# Nanobody substitutions against an antibiotic biosynthesis monooxygenase

The target is an antibiotic biosynthesis monooxygenase from Actinomycetaceae.

Target sequence: MTFVNICALSYPQGAEKMIEERFAHRAEMVDTMEGFRAFKLLRPVEGENRYYVVTEWESEEAFNKYMEWRDTRPDPAKQPQNTGMEITLMNFETVEDTEVAGK

Starting nanobody, numbered sequentially: EVQLVESGGGLVQAGGFLRLSCELRGSSRSLRNMAWFRQAPGKEREFVAGMFWGAYVNEFVKGRFTISRDNAKSTVYLQMSSLKPEDTAIYFCARLKNTGRIRDPNDYKYWGRGTQVTVSS

Predicted complex (target, then binder):
Amino acid sequence: MTFVNICALSYPQGAEKMIEERFAHRAEMVDTMEGFRAFKLLRPVEGENRYYVVTEWESEEAFNKYMEWRDTRPDPAKQPQNTGMEITLMNFETVEDTEVAGK
Amino acid sequence: EVQLVESGGGLVQAGGFLRLSCELRGSSRSLRNMAWFRQAPGKEREFVAGMFWGAYVNEFVKGRFTISRDNAKSTVYLQMSSLKPEDTAIYFCARLKNTGRIRDPNDYKYWGRGTQVTVSS
Repeated sequence: MTFVNICALSYPQGAEKMIEERFAHRAEMVDTMEGFRAFKLLRPVEGENRYYVVTEWESEEAFNKYMEWRDTRPDPAKQPQNTGMEITLMNFETVEDTEVAGK
Repeated sequence: EVQLVESGGGLVQAGGFLRLSCELRGSSRSLRNMAWFRQAPGKEREFVAGMFWGAYVNEFVKGRFTISRDNAKSTVYLQMSSLKPEDTAIYFCARLKNTGRIRDPNDYKYWGRGTQVTVSS
């Protein structure tokens, strides 16, 4: 069982390249965190209009420690303000018995 | 528990500026998931700006309002400039607990009492 956090990004038309470039190397920063398992950026194709930033962790505790670290560290470079975007935060646990082995 | 205390509101002429402050009191030191909403008379609360993984700002106030934080003071700020009469509202500080849509006031668990901003012509 793993813990999965999804940040769904509603975005203005034309921001696709900026979003993909902004997150292109995100995994390199987060993969140094204890308990980190995986990072995915999902581009919408059909049935969904939002990008999904998906992170997978060994546990909810590992994710919460990362979020606390990120929220409390100094920010030496200002990030641009996001306009025209909305995020939705969602949390899941994987159901291990449903994983298809060795395809 | 968590308490949110707003300050800095007041009466200002159009074109002026104000800085609103929201102090987080209680056991939490993290300023994550903090947002500003506003409510004009007869209208619903609307999202103004939020501090989540980054700064999110409503299109209506783009370029005029900036959200920032000071972790040492446990305080989130809303810097308001180029104020217009239509910015007149009660401004509320709010905190989204762990999940939800950041622009939906119904998903926010904690709210301050609000601070009045009045912009005269």

All structures and effects here come from computation rather than experiment.

## R101->H

Problem: What does R101->H in CDR3 do to the starting design?

Solution: Predicted affinity increases. The start has no reliable pose, whereas H101 packs against and hydrogen-bonds to the target's strand residue E86. A shorter polar side chain may fit this strand better. H101 is kept.

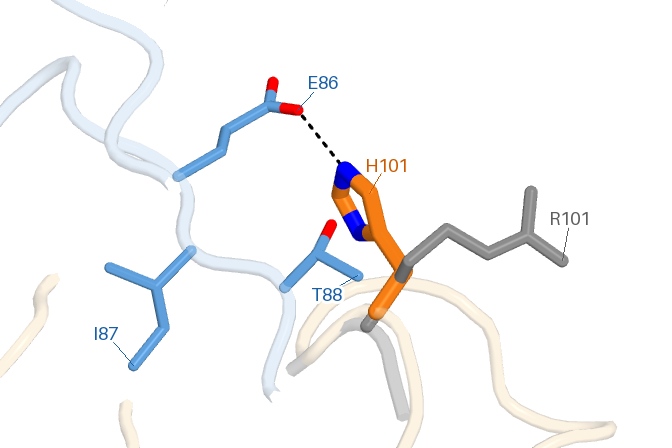
R101->H near target E86, I87 and T88, with the old side chain gray, the new one orange and target residues blue. These views use one predicted model apiece and draw its polar contacts as dashes; the discussion ignores those that don't recur across predictions.

## S30->K/G100->Y/H101->Q

Problem: How does S30->K/G100->Y/H101->Q, in CDR1 and CDR3, compare with the best design so far?

Solution: Predicted affinity is much lower, and docking becomes uncertain. Previously, S30 hydrogen-bonds to target D71, G100 pairs backbones with target L89, and H101 holds target E86. Tyrosine may crowd the backbone pairing, though no substitution is tested alone.

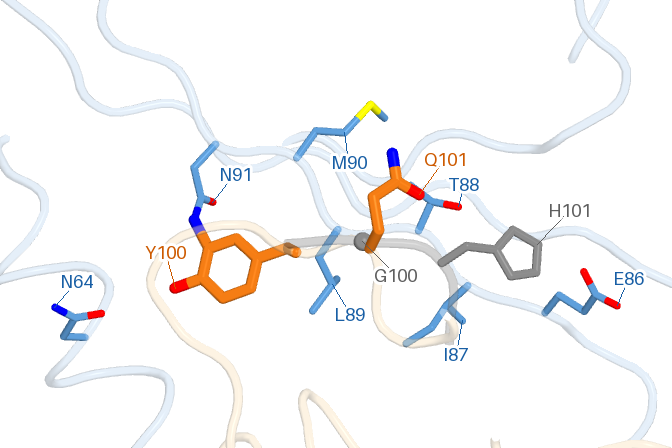
G100->Y and H101->Q beside target E86, T88 and L89.

## W53->V/G100->H/I102->L

Problem: What follows from W53->V in CDR2 with G100->H/I102->L in CDR3?

Solution: Predicted affinity decreases sharply, with no dependable pose. In the parent, W53 packs on target C7 and R70, while G100 and I102 pair with the target backbone at L89 and I87. Losing the large ring or disturbing that pairing could be responsible.

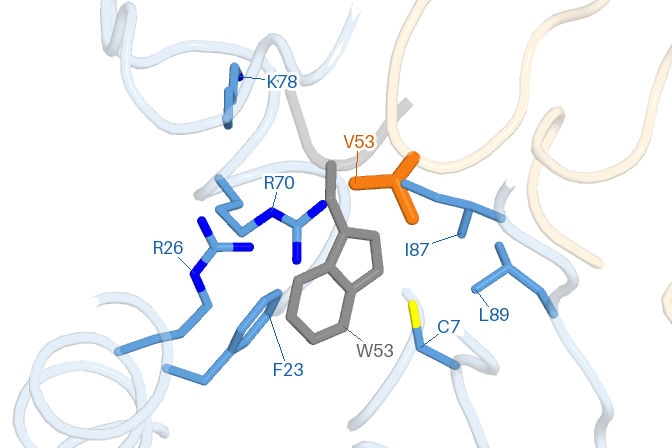
W53->V among target C7, F23, R26 and R70.

## R32->Q

Problem: What happens with R32->Q in CDR1?

Solution: Predicted affinity is higher. Arginine only rests against the target's helical D71; glutamine hydrogen-bonds to it, as the binder's L31 backbone now does too. The shorter amide probably lets the loop settle against the helix. Q32 is kept.

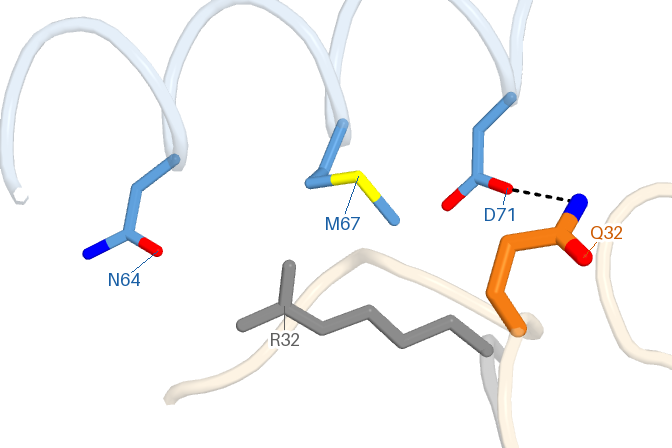
R32->Q near target N64, M67 and D71.

## G54->L/V57->Y/I102->M

Problem: How does G54->L/V57->Y in CDR2 fare with I102->M in CDR3?

Solution: Predicted affinity increases, and all three carry forward. G54 only grazes target N82, whereas L54 packs on target R22. Y57 retains valine's contact with target Q81, and M102 preserves the contacts with target I87 while adding E86. Binder Q32 gains target R70, though binder W53 leaves M67. Extra packing plausibly helps, but the credit cannot be divided.

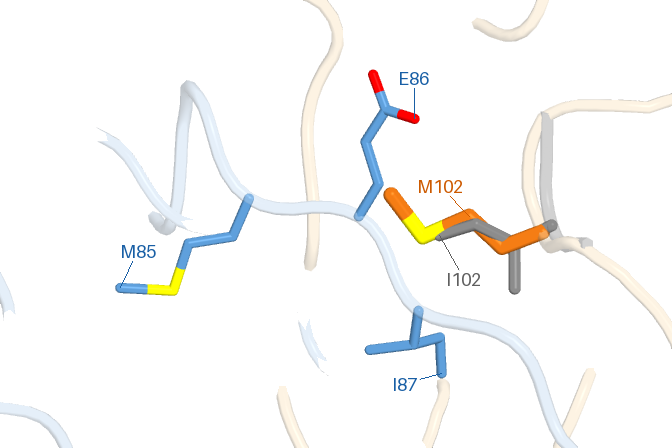
I102->M beside target M85, E86 and I87.

## L31->G/F52->S/L54->I

Problem: What is the effect of L31->G in CDR1 with F52->S/L54->I in CDR2?

Solution: Predicted affinity decreases steeply, leaving no credible pose. Beforehand, the L31 backbone bonds to target D71, F52 packs on target I87, and L54 on target R22. Glycine may loosen CDR1, and serine may leave a hydrophobic gap.

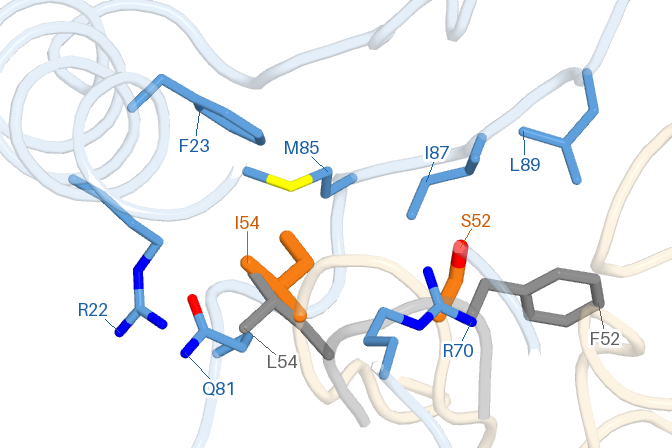
L54->I and F52->S near target R22, F23, I87 and L89.

## R29->K

Problem: What does R29->K in CDR1 do?

Solution: Predicted affinity is essentially unchanged. R29 has no persistent target contact here, and lysine merely brushes target D71, while binder L54 gains target F23. Either basic side chain seems acceptable at this peripheral position. R29 stays.

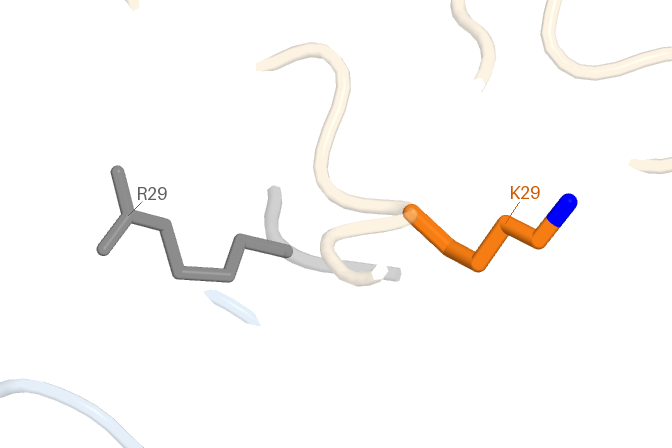
R29->K, with no target residue near enough to draw.

## L31->F/Y56->N/M102->F

Problem: How does L31->F/Y56->N/M102->F, spanning all three CDRs, perform?

Solution: Predicted affinity is far lower, and the pose is unresolved. In the parent, the L31 backbone bonds to target D71, Y56 covers target N82, M85 and I87, and M102 lies along target E86 and I87. Asparagine may cover that largely hydrophobic patch poorly, or the new rings may not fit.

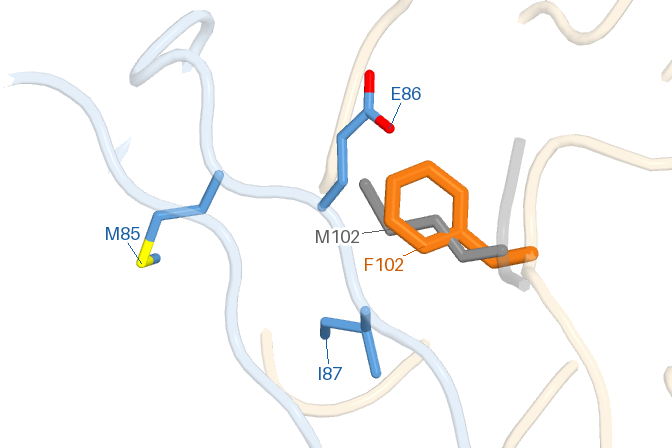
M102->F beside target M85, E86 and I87.

## N33->D/W53->G/Y57->D

Problem: What comes of N33->D in CDR1 with W53->G/Y57->D in CDR2?

Solution: Predicted affinity decreases greatly, and the binder shifts. Position 33 remains marginal. W53's packing on target R26 and R70 gives way to a backbone bond to R70. Position 57 trades target Q81 for a backbone bond to R22 and a salt bridge with K78, and binder Q32 loses its bond to target D71. The new polar contacts apparently cannot replace what is lost.

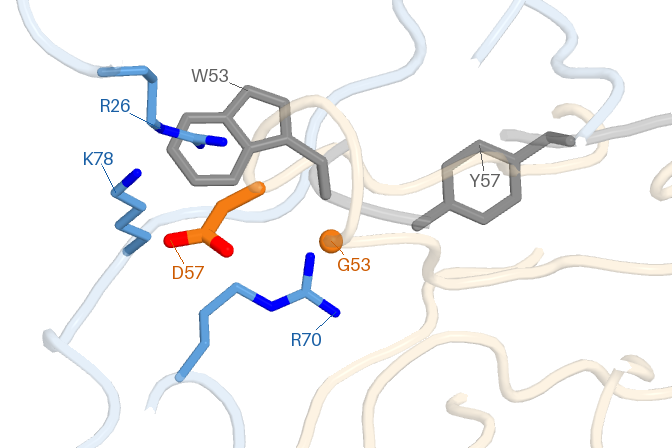
Y57->D and W53->G near target R26, R70 and K78, with the old binder laid onto the new pose.

## S30->T/Y56->F/H101->T

Problem: What does S30->T/Y56->F/H101->T, one substitution per CDR, produce?

Solution: Predicted affinity is higher, and all three are kept. T30 preserves serine's bonds to target D71 and the M67 backbone, adding packing on M67. F56 covers the same patch as tyrosine, so the hydroxyl appears dispensable. T101 still packs on target E86 but hydrogen-bonds to T88 instead. Binder G63, R69 and R103 gain bonds to target Q81, D75 and M85, respectively. These small adjustments may together seat the binder better.

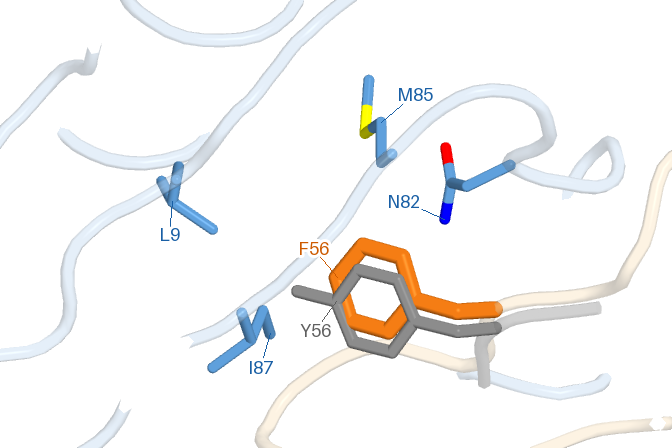
Y56->F near target L9, N82, M85 and I87.

## A55->L

Problem: How does A55->L in CDR2 compare with the best design so far?

Solution: Predicted affinity decreases. Alanine's backbone bonds to the target loop at N82; leucine's does too and also reaches Q79. Despite further gains around target D71, binder F52 loses target L89 and binder N71 loses packing on D71. The bulk may displace neighbors, but the contacts give no clear explanation.

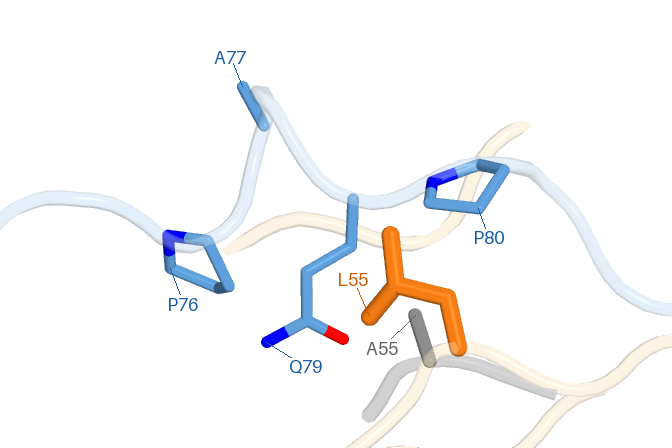
A55->L near target P76, A77, Q79 and P80.

## A55->S/F56->L/Y57->L

Problem: What happens when CDR2 carries A55->S/F56->L/Y57->L?

Solution: Predicted affinity is lower. S55 adds packing on target Q81 and L57 retains tyrosine's contacts, but L56 loses phenylalanine's contact with target N82. Binder T30 and Q32 also stop packing on target E68 and R70. The aromatic rings may support the wider interface better.

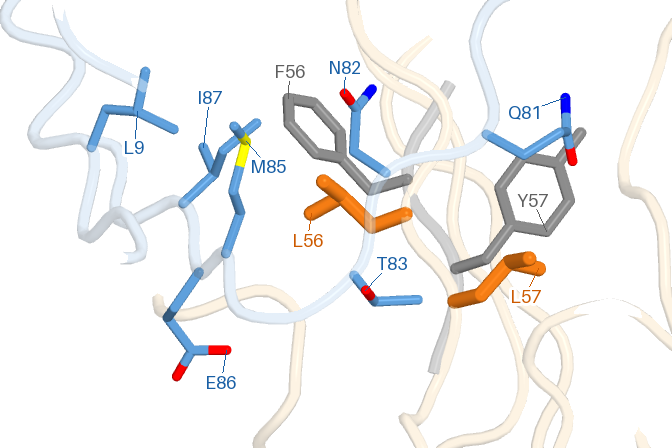
F56->L and Y57->L near target Q81, N82, M85 and I87.

## F52->Y

Problem: What is the effect of F52->Y in CDR2?

Solution: Predicted affinity decreases sharply. F52 packs on target L89, while tyrosine also touches M67, R70 and I87, so contacts alone do not explain the result. The hydroxyl may be buried in mostly nonpolar surroundings without a hydrogen-bond partner.

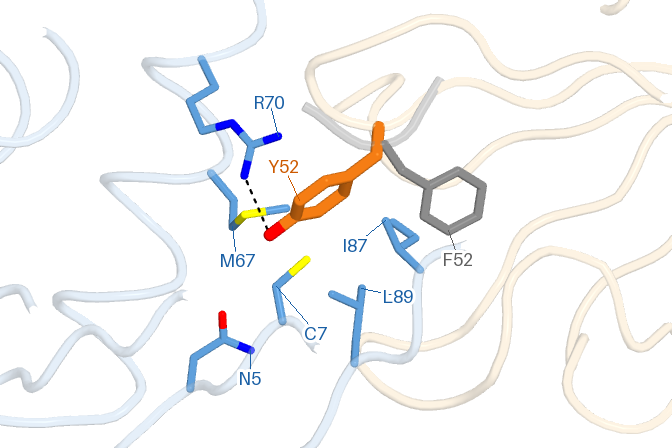
F52->Y among target M67, R70, I87 and L89.

## F56->W/Y57->W/T101->L

Problem: How does F56->W/Y57->W in CDR2 fare with T101->L in CDR3?

Solution: Predicted affinity is much lower, with no trustworthy pose. F56 and Y57 originally lie against the target's Q81–I87 stretch, and T101 bonds to target T88. Tryptophans may crowd that stretch, and leucine's side chain cannot hydrogen-bond.

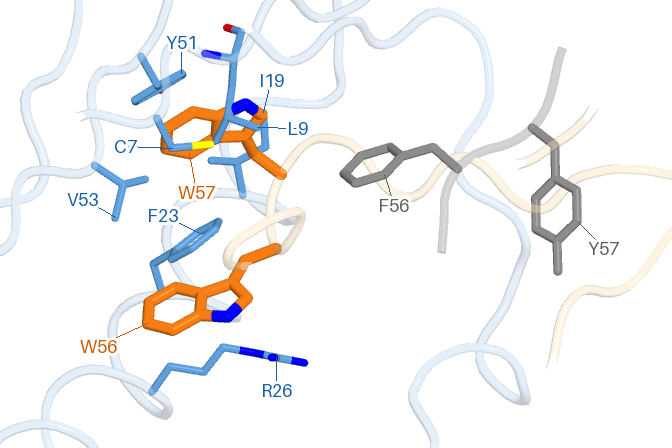
Y57->W and F56->W, with the variant laid onto the earlier pose, near target C7, L9, F23 and R26.

## G100->K

Problem: What does G100->K in CDR3 do?

Solution: Predicted affinity decreases drastically, and no convincing pose remains. Glycine pairs backbones with target L89. Together with the tyrosine and histidine designs, this isolated substitution suggests that the pairing needs glycine's small size or flexibility.

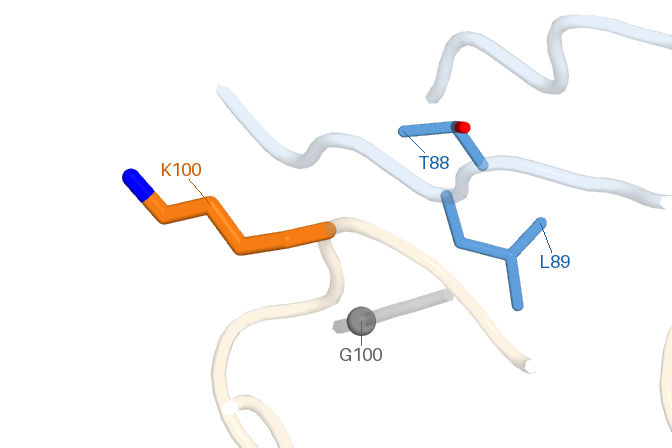
G100->K beside target T88 and L89.

## L31->A/L54->F/Y57->W

Problem: What results from L31->A in CDR1 with L54->F/Y57->W in CDR2?

Solution: Predicted affinity is lower. A31 keeps the backbone bond to target D71, and F54 packs on target R22, F23 and R26, where leucine now makes only glancing contacts. W57 shifts its packing from target Q81 to N82, while binder Q32 loses packing on target R70 and binder G63 its bond to Q81. These losses may outweigh the added packing.

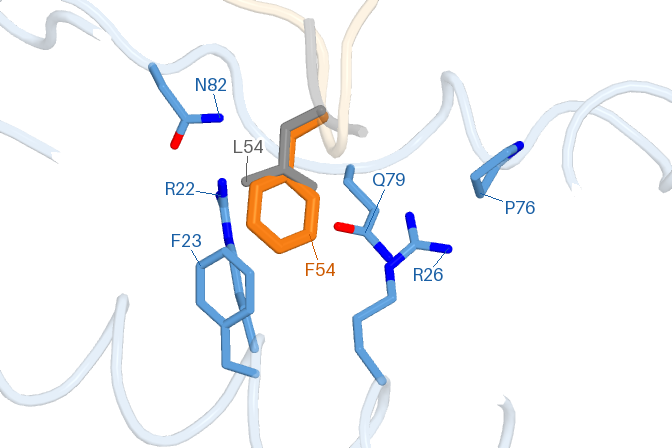
L54->F near target R22, F23 and R26.

## The final design

The best design overall carries S30->T/R32->Q/G54->L/Y56->F/V57->Y/H101->T/I102->M, with H101 itself replacing the original arginine. Its modelled interface is confident, and its predicted affinity is far higher than the start's.

Final sequence: EVQLVESGGGLVQAGGFLRLSCELRGSSRTLQNMAWFRQAPGKEREFVAGMFWLAFYNEFVKGRFTISRDNAKSTVYLQMSSLKPEDTAIYFCARLKNTGTMRDPNDYKYWGRGTQVTVSS

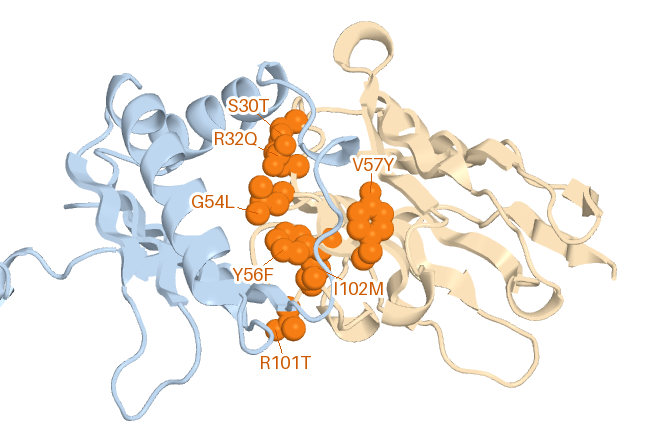
The final complex, with the target pale blue, the binder pale orange and side chains that differ from the start as orange spheres.

## What this target wants

Along the target's E86–L89 strand, the predictions favor backbone pairing through binder G100 and M102, with a compact hydrogen-bonding residue such as T101 between them. Against the target's M67–D71 helix, they favor neutral polar side chains at binder T30 and Q32.

In CDR2, they favor F52 on target L89, a small A55, and the rings of W53 on target F23, R26 and R70, F56 on M85 and I87, and Y57 on Q81, although support for those three rings comes from combined substitutions. The binder's framework, notably R69, adds polar contacts with the target's D71–Q81 stretch.

The predictions most clearly disfavor a large side chain at binder position 100, tyrosine at 52 and leucine at 55. Extra contacts alone do not ensure higher predicted affinity.